# Design review: a nanobody against a DUF4224 domain-containing protein

The starting design was a 126-residue nanobody, modelled with all three CDR loops against a largely helical surface of a DUF4224 domain-containing protein from Comamonadaceae. All structures and effects on binding were inferred by computation, not measured.

Target sequence: MSEYLSNAELHQLTGYARSAEQTAWLKFRSIPHKQDGSRVIVSRVHVQSWLEGKPVLARAGMNVAAIR

Starting design: QVQLVESGGGLVQAGGSLRLSCAASGLLLLAAIVAWFRRAPGKEREFVAAIAWYNGRTYYADSVKGRFTISRDHAKNTVSLQMNSLRPEDTAVYYCAARPLVRPGSIGSPESYSYWGQGTRVTVSA

Predicted complex (target, then binder):
């Protein structure tokens, strides 16, 4: 099982095929994501946590500069 | 290219048991509700049972409570329906269906489901 959602899975989750709309959908719900060109990258773990109502933290790879 | 494939249908005598299986491919199961519906000849699709994949919460039609059990298998990415104490009234084509968890609409409403399998026939003889 891939760590990140495929484009098709992200479309299923958000209902949108275009990255700008997918990003807006994720941002409104505070689900961590990143863009790599036209691809939106979302972790399965973060989606799981969001569904369960848990805090969604990007602990792995946390940017120390973003904390500062 | 979501595909749902049912299996396990067949002929069984009243009082018997069958186990249906739904294999999913291309579906984000994590954020899906997977359900079984059934259609007897000349009738509309009827909700049977559903499961929310991420936490295992289940829902049942009153007509099957206590007799049918829906479950998930994380290893196989399948949803199963264990049907016990079968009655002739359970005779129908059984369909696996899936919808996004966050989609509005009743769990029991066929219109809220985006993906459907081809169906598997269950015949319960008296």
């Amino acid at each position: 099982m891939s760590e990140y959602l495929s484009n098709a899975e992200l479309h299923q989750l958000t209902g949108y095929a275009r990255s700008a709309e997918q990003t807006a959908w994720l941002k409104f719900r505070s689900i961590p994501h990143k863009q790599d060109g036209s691809r939106v990258i979302v972790s399965r773990v973060h989606v799981q946590s969001w569904l369960e109502g848990k805090p969604v933290l990007a602990r792995a790879g946390m940017n120390v500069a973003a904390i500062r | 290219q979501v595909q749902l494939v049912e299996s396990g249908g067949g002929l069984v005598q009243a009082g018997g048991s069958l186990r249906l299986s739904c294999a999913a491919s291309g579906l984000l199961l994590l954020a899906a509700i997977v359900a079984w519906f059934r259609r007897a000849p000349g009738k509309e699709r009827e909700f049977v049972a559903a499961i929310a994949w991420y936490n295992g919460r289940t829902y049942y039609a009153d007509s099957v409570k206590g007799r049918f059990t829906i479950s998930r298998d994380h290893a196989k990415n399948t949803v199963s329906l264990q049907m016990n104490s079968l009655r002739p009234e359970d005779t129908a084509v059984y369909y696996c269906a899936a919808r996004p968890l966050v989609r509005p609409g009743s769990i029991g409403s066929p219109e809220s489901y985006s993906y459907w399998g081809q169906g598997t026939r269950v015949t319960v003889s008296a």

Numbering is sequential along each chain and follows no antibody scheme. In the binder's CDR1, the backbones of Gly26 and Leu28 hydrogen-bonded to target Gln12. Leu28 also lay against target Leu5, Glu9 and Leu13, and Leu30 against target Arg44, Val47, Gln48 and Leu51. Tyr54 in CDR2 met target Gln48, Leu51 and Glu52, while Leu101 and Val102 in CDR3 rested on target Leu51 and Trp50, respectively. All substitutions were in the binder.

## Step 1: L27R, L28E, Y54N

Leu27 grazed target Glu9 and Gln12, Leu28 covered target Leu5, Glu9 and Leu13, and Tyr54 leaned on target Leu51 and Glu52. Set against the starting design, the variant was far inferior in predicted binding. It had no reliable pose. A charge beside the target's leucines may have been costly, but the three effects could not be separated.

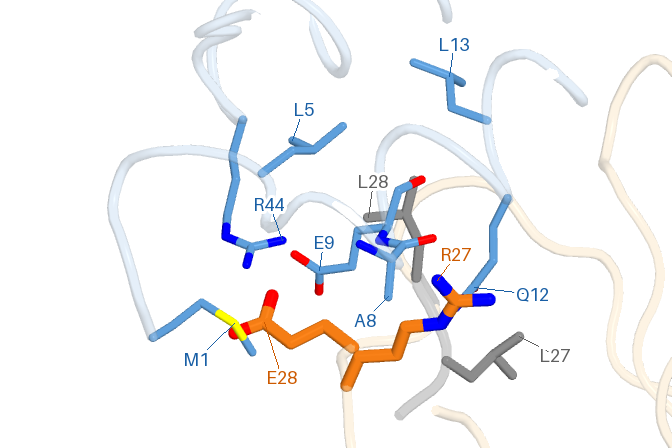
L28E and L27R overlaid on the earlier pose, with old side chains gray, new ones orange and target residues, including Leu5, Glu9, Gln12 and Leu13, blue. Throughout, dashed lines are the polar contacts of just the one model drawn; only those that persist from model to model count as bonds in the text.

## Step 2: G26S

Gly26 bonded to target Gln12 through its backbone. With serine, the interface was predicted to bind far worse. No dependable placement emerged; the loop may need a backbone shape or close approach that glycine allows.

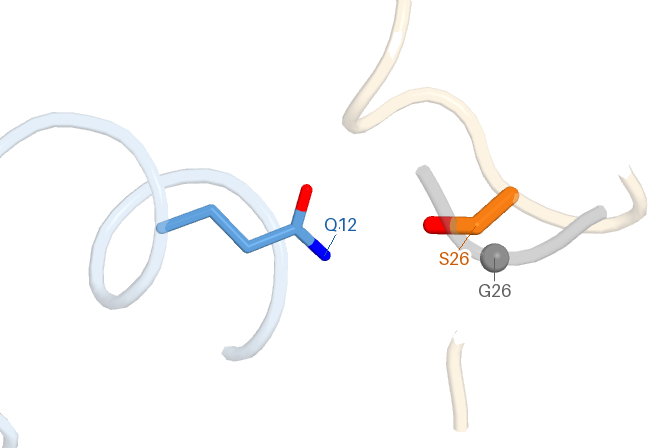
G26S overlaid on the earlier pose, beside target Gln12.

## Step 3: A31Y, Y54H, V102W

Ala31 in CDR1 scarcely reached target Leu13 and Leu51, Tyr54 met target Gln48, Leu51 and Glu52, and Val102 touched target Trp50. The model indicated greatly impaired binding. The pose was uncertain, and the two bulky new rings may have crowded the interface, although Y54H could also have contributed.

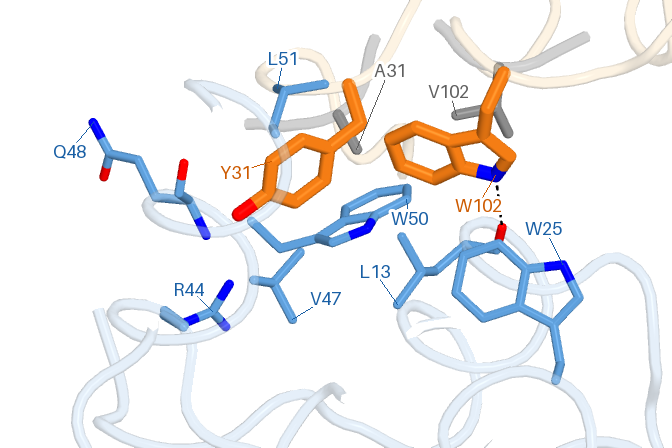
V102W and A31Y near target Leu13, Trp25, Trp50 and Leu51.

## Step 4: P100A

Pro100 in CDR3 only brushed target Gln12. The variant's predicted binding was indistinguishable from that of the starting design, which was retained. Alanine brushed the same residue, and binder Leu30 lost contact with target Arg44. The proline ring apparently contributed little.

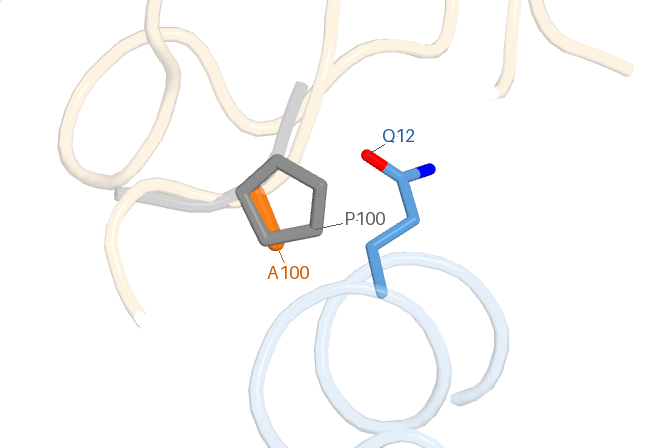
P100A beside target Gln12.

## Step 5: G26L, A31M, L101I

Gly26 bonded to target Gln12, Ala31 grazed target Leu13 and Leu51, and Leu101 rested on that same Leu51. This interface was expected to bind far worse. The binder could not be placed with confidence. Losing glycine may have sufficed, as in step 2, so the other substitutions could not be judged.

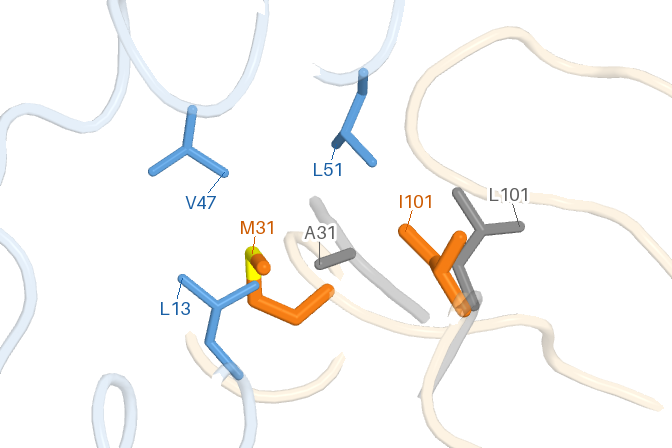
A31M and L101I overlaid on the earlier pose, near target Leu13, Val47 and Leu51.

## Step 6: V102L

Val102 sat against target Trp50. The prediction for V102L was improved binding, making it the best design so far. Leucine kept that contact and added target Trp25, its longer nonpolar side chain probably spanning two rings where valine reached one.

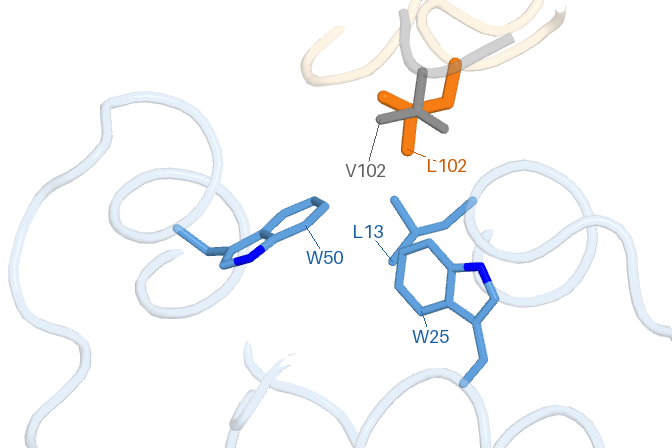
V102L with target Leu13, Trp25 and Trp50.

## Step 7: P100N

Pro100 still made only glancing contact with target Gln12. Compared with the V102L design, predicted binding was superior, and P100N was carried forward. Asn100 hydrogen-bonded to the backbone of target Gln12. Since alanine had changed little, the gain likely came from this bond rather than from removing proline.

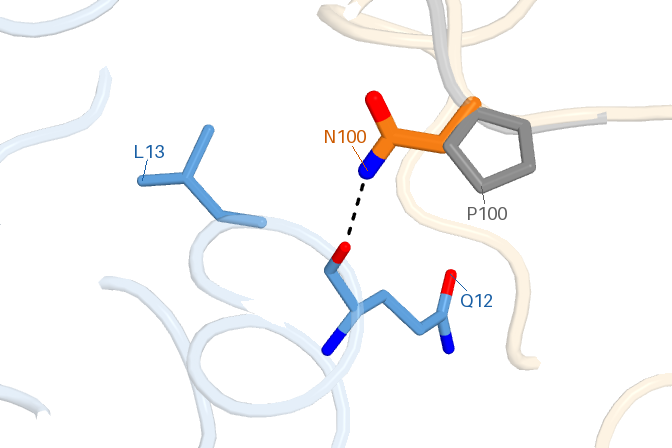
P100N near target Gln12 and Leu13, with the old binder overlaid on the new pose.

## Step 8: L27N

Leu27 lightly touched target Glu9 and Gln12. The asparagine variant was computed to bind far worse than the best design so far. It gave no trustworthy pose. Such slight contacts did not explain the loss; leucine may instead have supported the shape of CDR1.

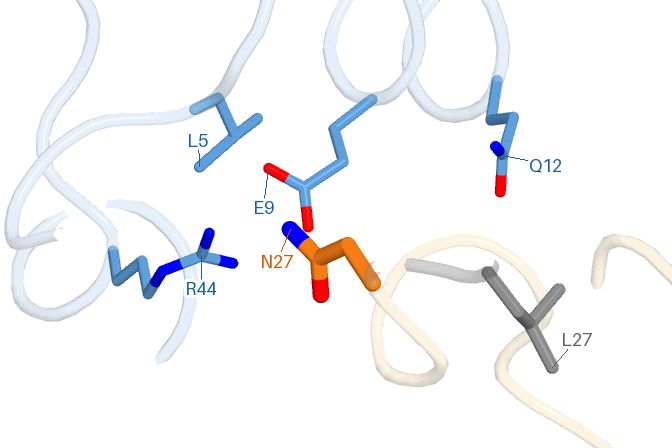
L27N overlaid on the earlier pose, near target Leu5, Glu9, Gln12 and Arg44.

## Step 9: A31I, A52R, G108Q

Ala31 scarcely reached target Leu13 and Leu51, while Ala52 in CDR2 and Gly108 in CDR3 had no consistent target contact. Modelling indicated improved binding, and all three substitutions joined V102L and P100N.

Ile31 settled against both target leucines, whereas Arg52 and Gln108 found no steady partner. Binder Tyr54 gained a hydrogen bond to the backbone of target Leu51, and binder Arg103 lost its bonds to the backbone of target Gln12, Leu13 and Thr14. Better nonpolar filling by Ile31 was a plausible cause, but no variant isolated it.

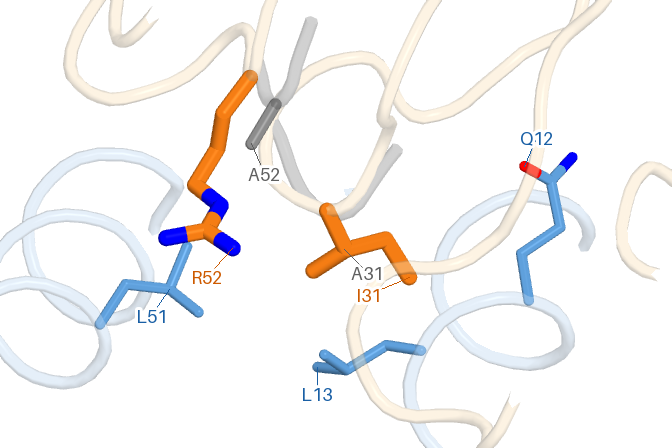
A31I and A52R, shown with target Gln12, Leu13 and Leu51.

## Step 10: G26H, L27K, Y54L

Gly26 bonded to target Gln12, and Leu27 grazed target Glu9 and Gln12. Tyr54 hydrogen-bonded to target Gln48 and Leu51 while lying against Leu51 and Glu52. Beside the best design so far, the variant was far inferior in modelled binding. No reliable pose remained. Changes at 26 and 27 had each been damaging alone, so little could be inferred about Y54L.

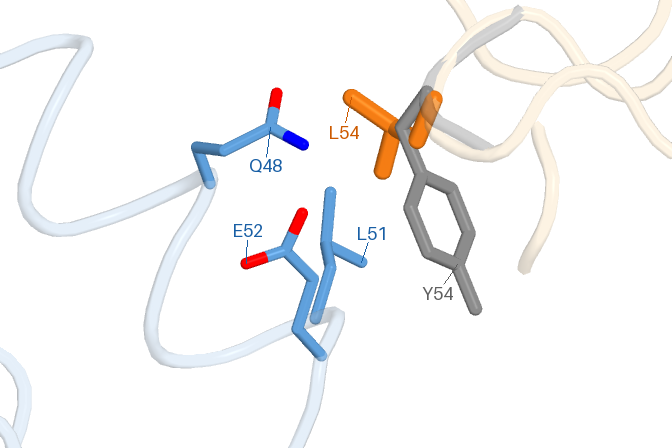
Y54L overlaid on the earlier pose, near target Gln48, Leu51 and Glu52.

## Step 11: G26Q, L28F, Y54N

Gly26 and Leu28 bonded to target Gln12, Leu28 also covered target Leu5, Glu9 and Leu13, and Tyr54 met target Gln48, Leu51 and Glu52. The interface was predicted to bind far worse. Its geometry was unresolved, and losing glycine, enlarging residue 28 or removing the tyrosine ring could each have contributed.

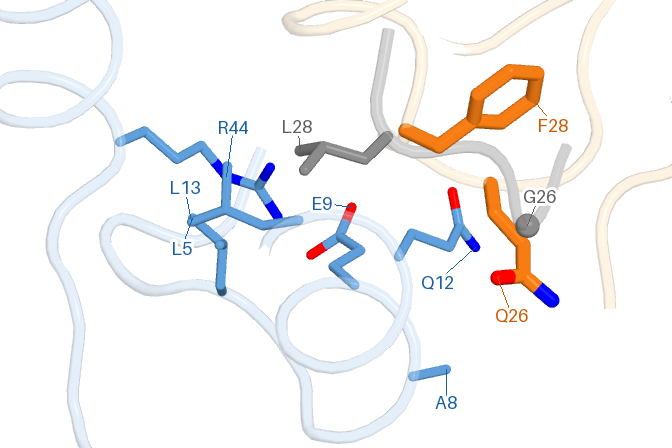
L28F and G26Q overlaid on the earlier pose, near target Leu5, Glu9, Gln12 and Leu13.

## Step 12: L27H

Leu27 skimmed target Glu9 and Gln12. For L27H, the model gave severely impaired binding. The binder again lacked a dependable placement. Two polar replacements had now fared alike, suggesting a need for hydrophobic character that the target contacts did not reveal.

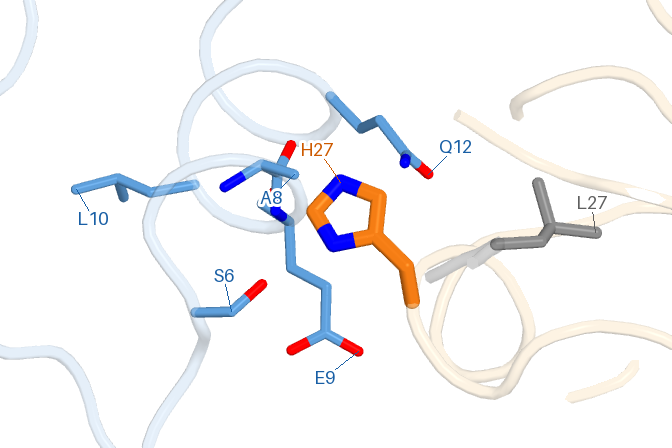
L27H overlaid on the earlier pose, near target Ala8, Glu9 and Gln12.

## Step 13: L28H

Leu28 nestled among target Leu5, Glu9, Gln12 and Leu13, its backbone bonded to Gln12. Against the best design so far, predicted binding was far inferior. No convincing pose formed, probably because a flat, polar ring suited the target's leucines poorly.

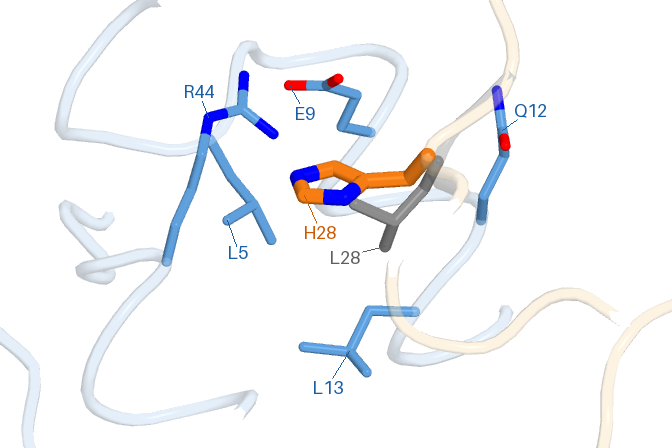
L28H overlaid on the earlier pose, near target Leu5, Glu9, Gln12 and Leu13.

## Step 14: G26T, N100H, L102Y

Gly26 and Asn100 hydrogen-bonded to target Gln12, and Leu102 bridged target Trp25 and Trp50. This variant was expected to bind far worse. Its placement was uncertain, and the loss of glycine may have masked whatever the CDR3 substitutions did.

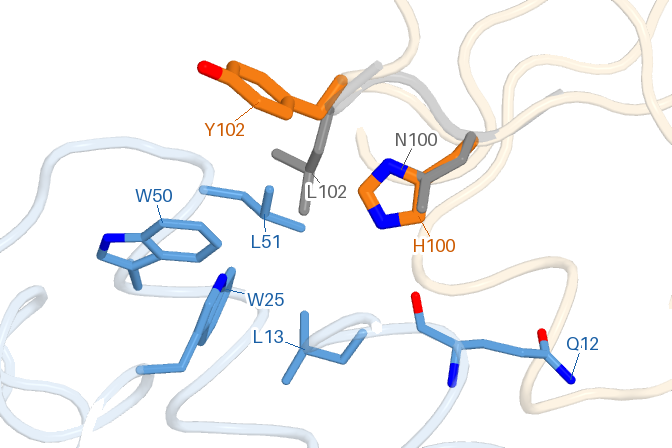
L102Y and N100H overlaid on the earlier pose, near target Gln12, Trp25 and Trp50.

## Step 15: N100D

Asn100 bonded to the backbone of target Gln12. The computed result for N100D was impaired binding, so asparagine stayed. Aspartate only brushed Gln12. It is similar in size but lacks the amide NH2, suggesting that asparagine donated its bond to a backbone carbonyl.

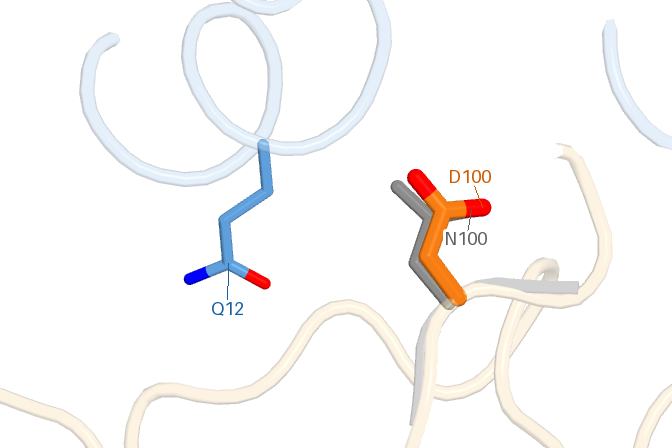
N100D beside target Gln12.

## Step 16: Y54M

Tyr54 lay against target Leu51 and Glu52, bonding through its backbone to target Gln48 and through its side chain to the Leu51 backbone. Relative to the best design so far, predicted binding was inferior. Methionine lost these interactions and simply rested on target Gln48, although binder Arg103 regained bonds to the backbone of target Leu13 and Thr14. A flexible thioether apparently could not replace the ring and hydroxyl.

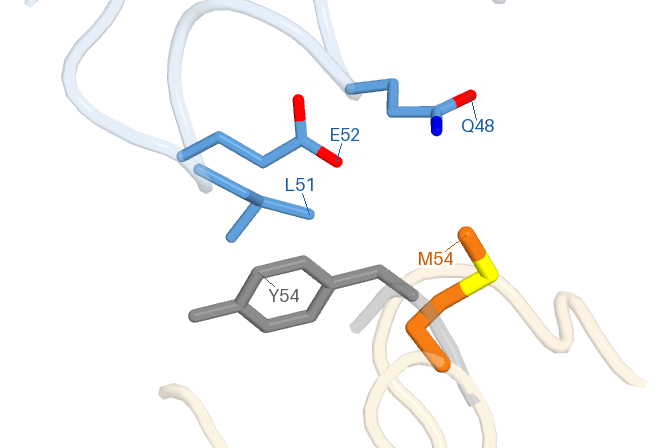
Y54M with target Gln48, Leu51 and Glu52.

## The final design and what the target wants

The best design overall came from step 9 and carried A31I, A52R, P100N, V102L and G108Q. Its interface was confidently modelled, and its predicted binding was far better than the starting design's.

Final design: QVQLVESGGGLVQAGGSLRLSCAASGLLLLIAIVAWFRRAPGKEREFVAAIRWYNGRTYYADSVKGRFTISRDHAKNTVSLQMNSLRPEDTAVYYCAARNLLRPGSIQSPESYSYWGQGTRVTVSA

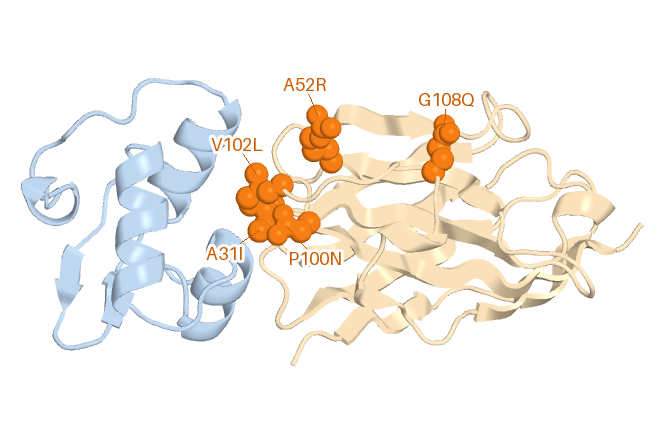
The whole final complex, with the target pale blue, the binder pale orange and side chains that differ from the start as orange spheres.

The predictions favored aliphatic binder side chains on the target's nonpolar patches: Leu28 on target Leu5 and Leu13, and Leu102 across target Trp25 and Trp50. Binder Ile31 met target Leu13 and Leu51 but was tested only in combination, and binder Leu30, against target Arg44, Val47 and Gln48, was never varied. Side chains able to bond to the target's backbone were also favored, with Asn100 reaching target Gln12 and Tyr54 reaching target Leu51.

The predictions argued most strongly for keeping the binder's Gly26, Leu27 and Leu28, since every variant that altered this stretch lost a reliable pose. They disfavored a side chain at 26, polar residues at 27 or 28, aspartate at 100 and methionine at 54.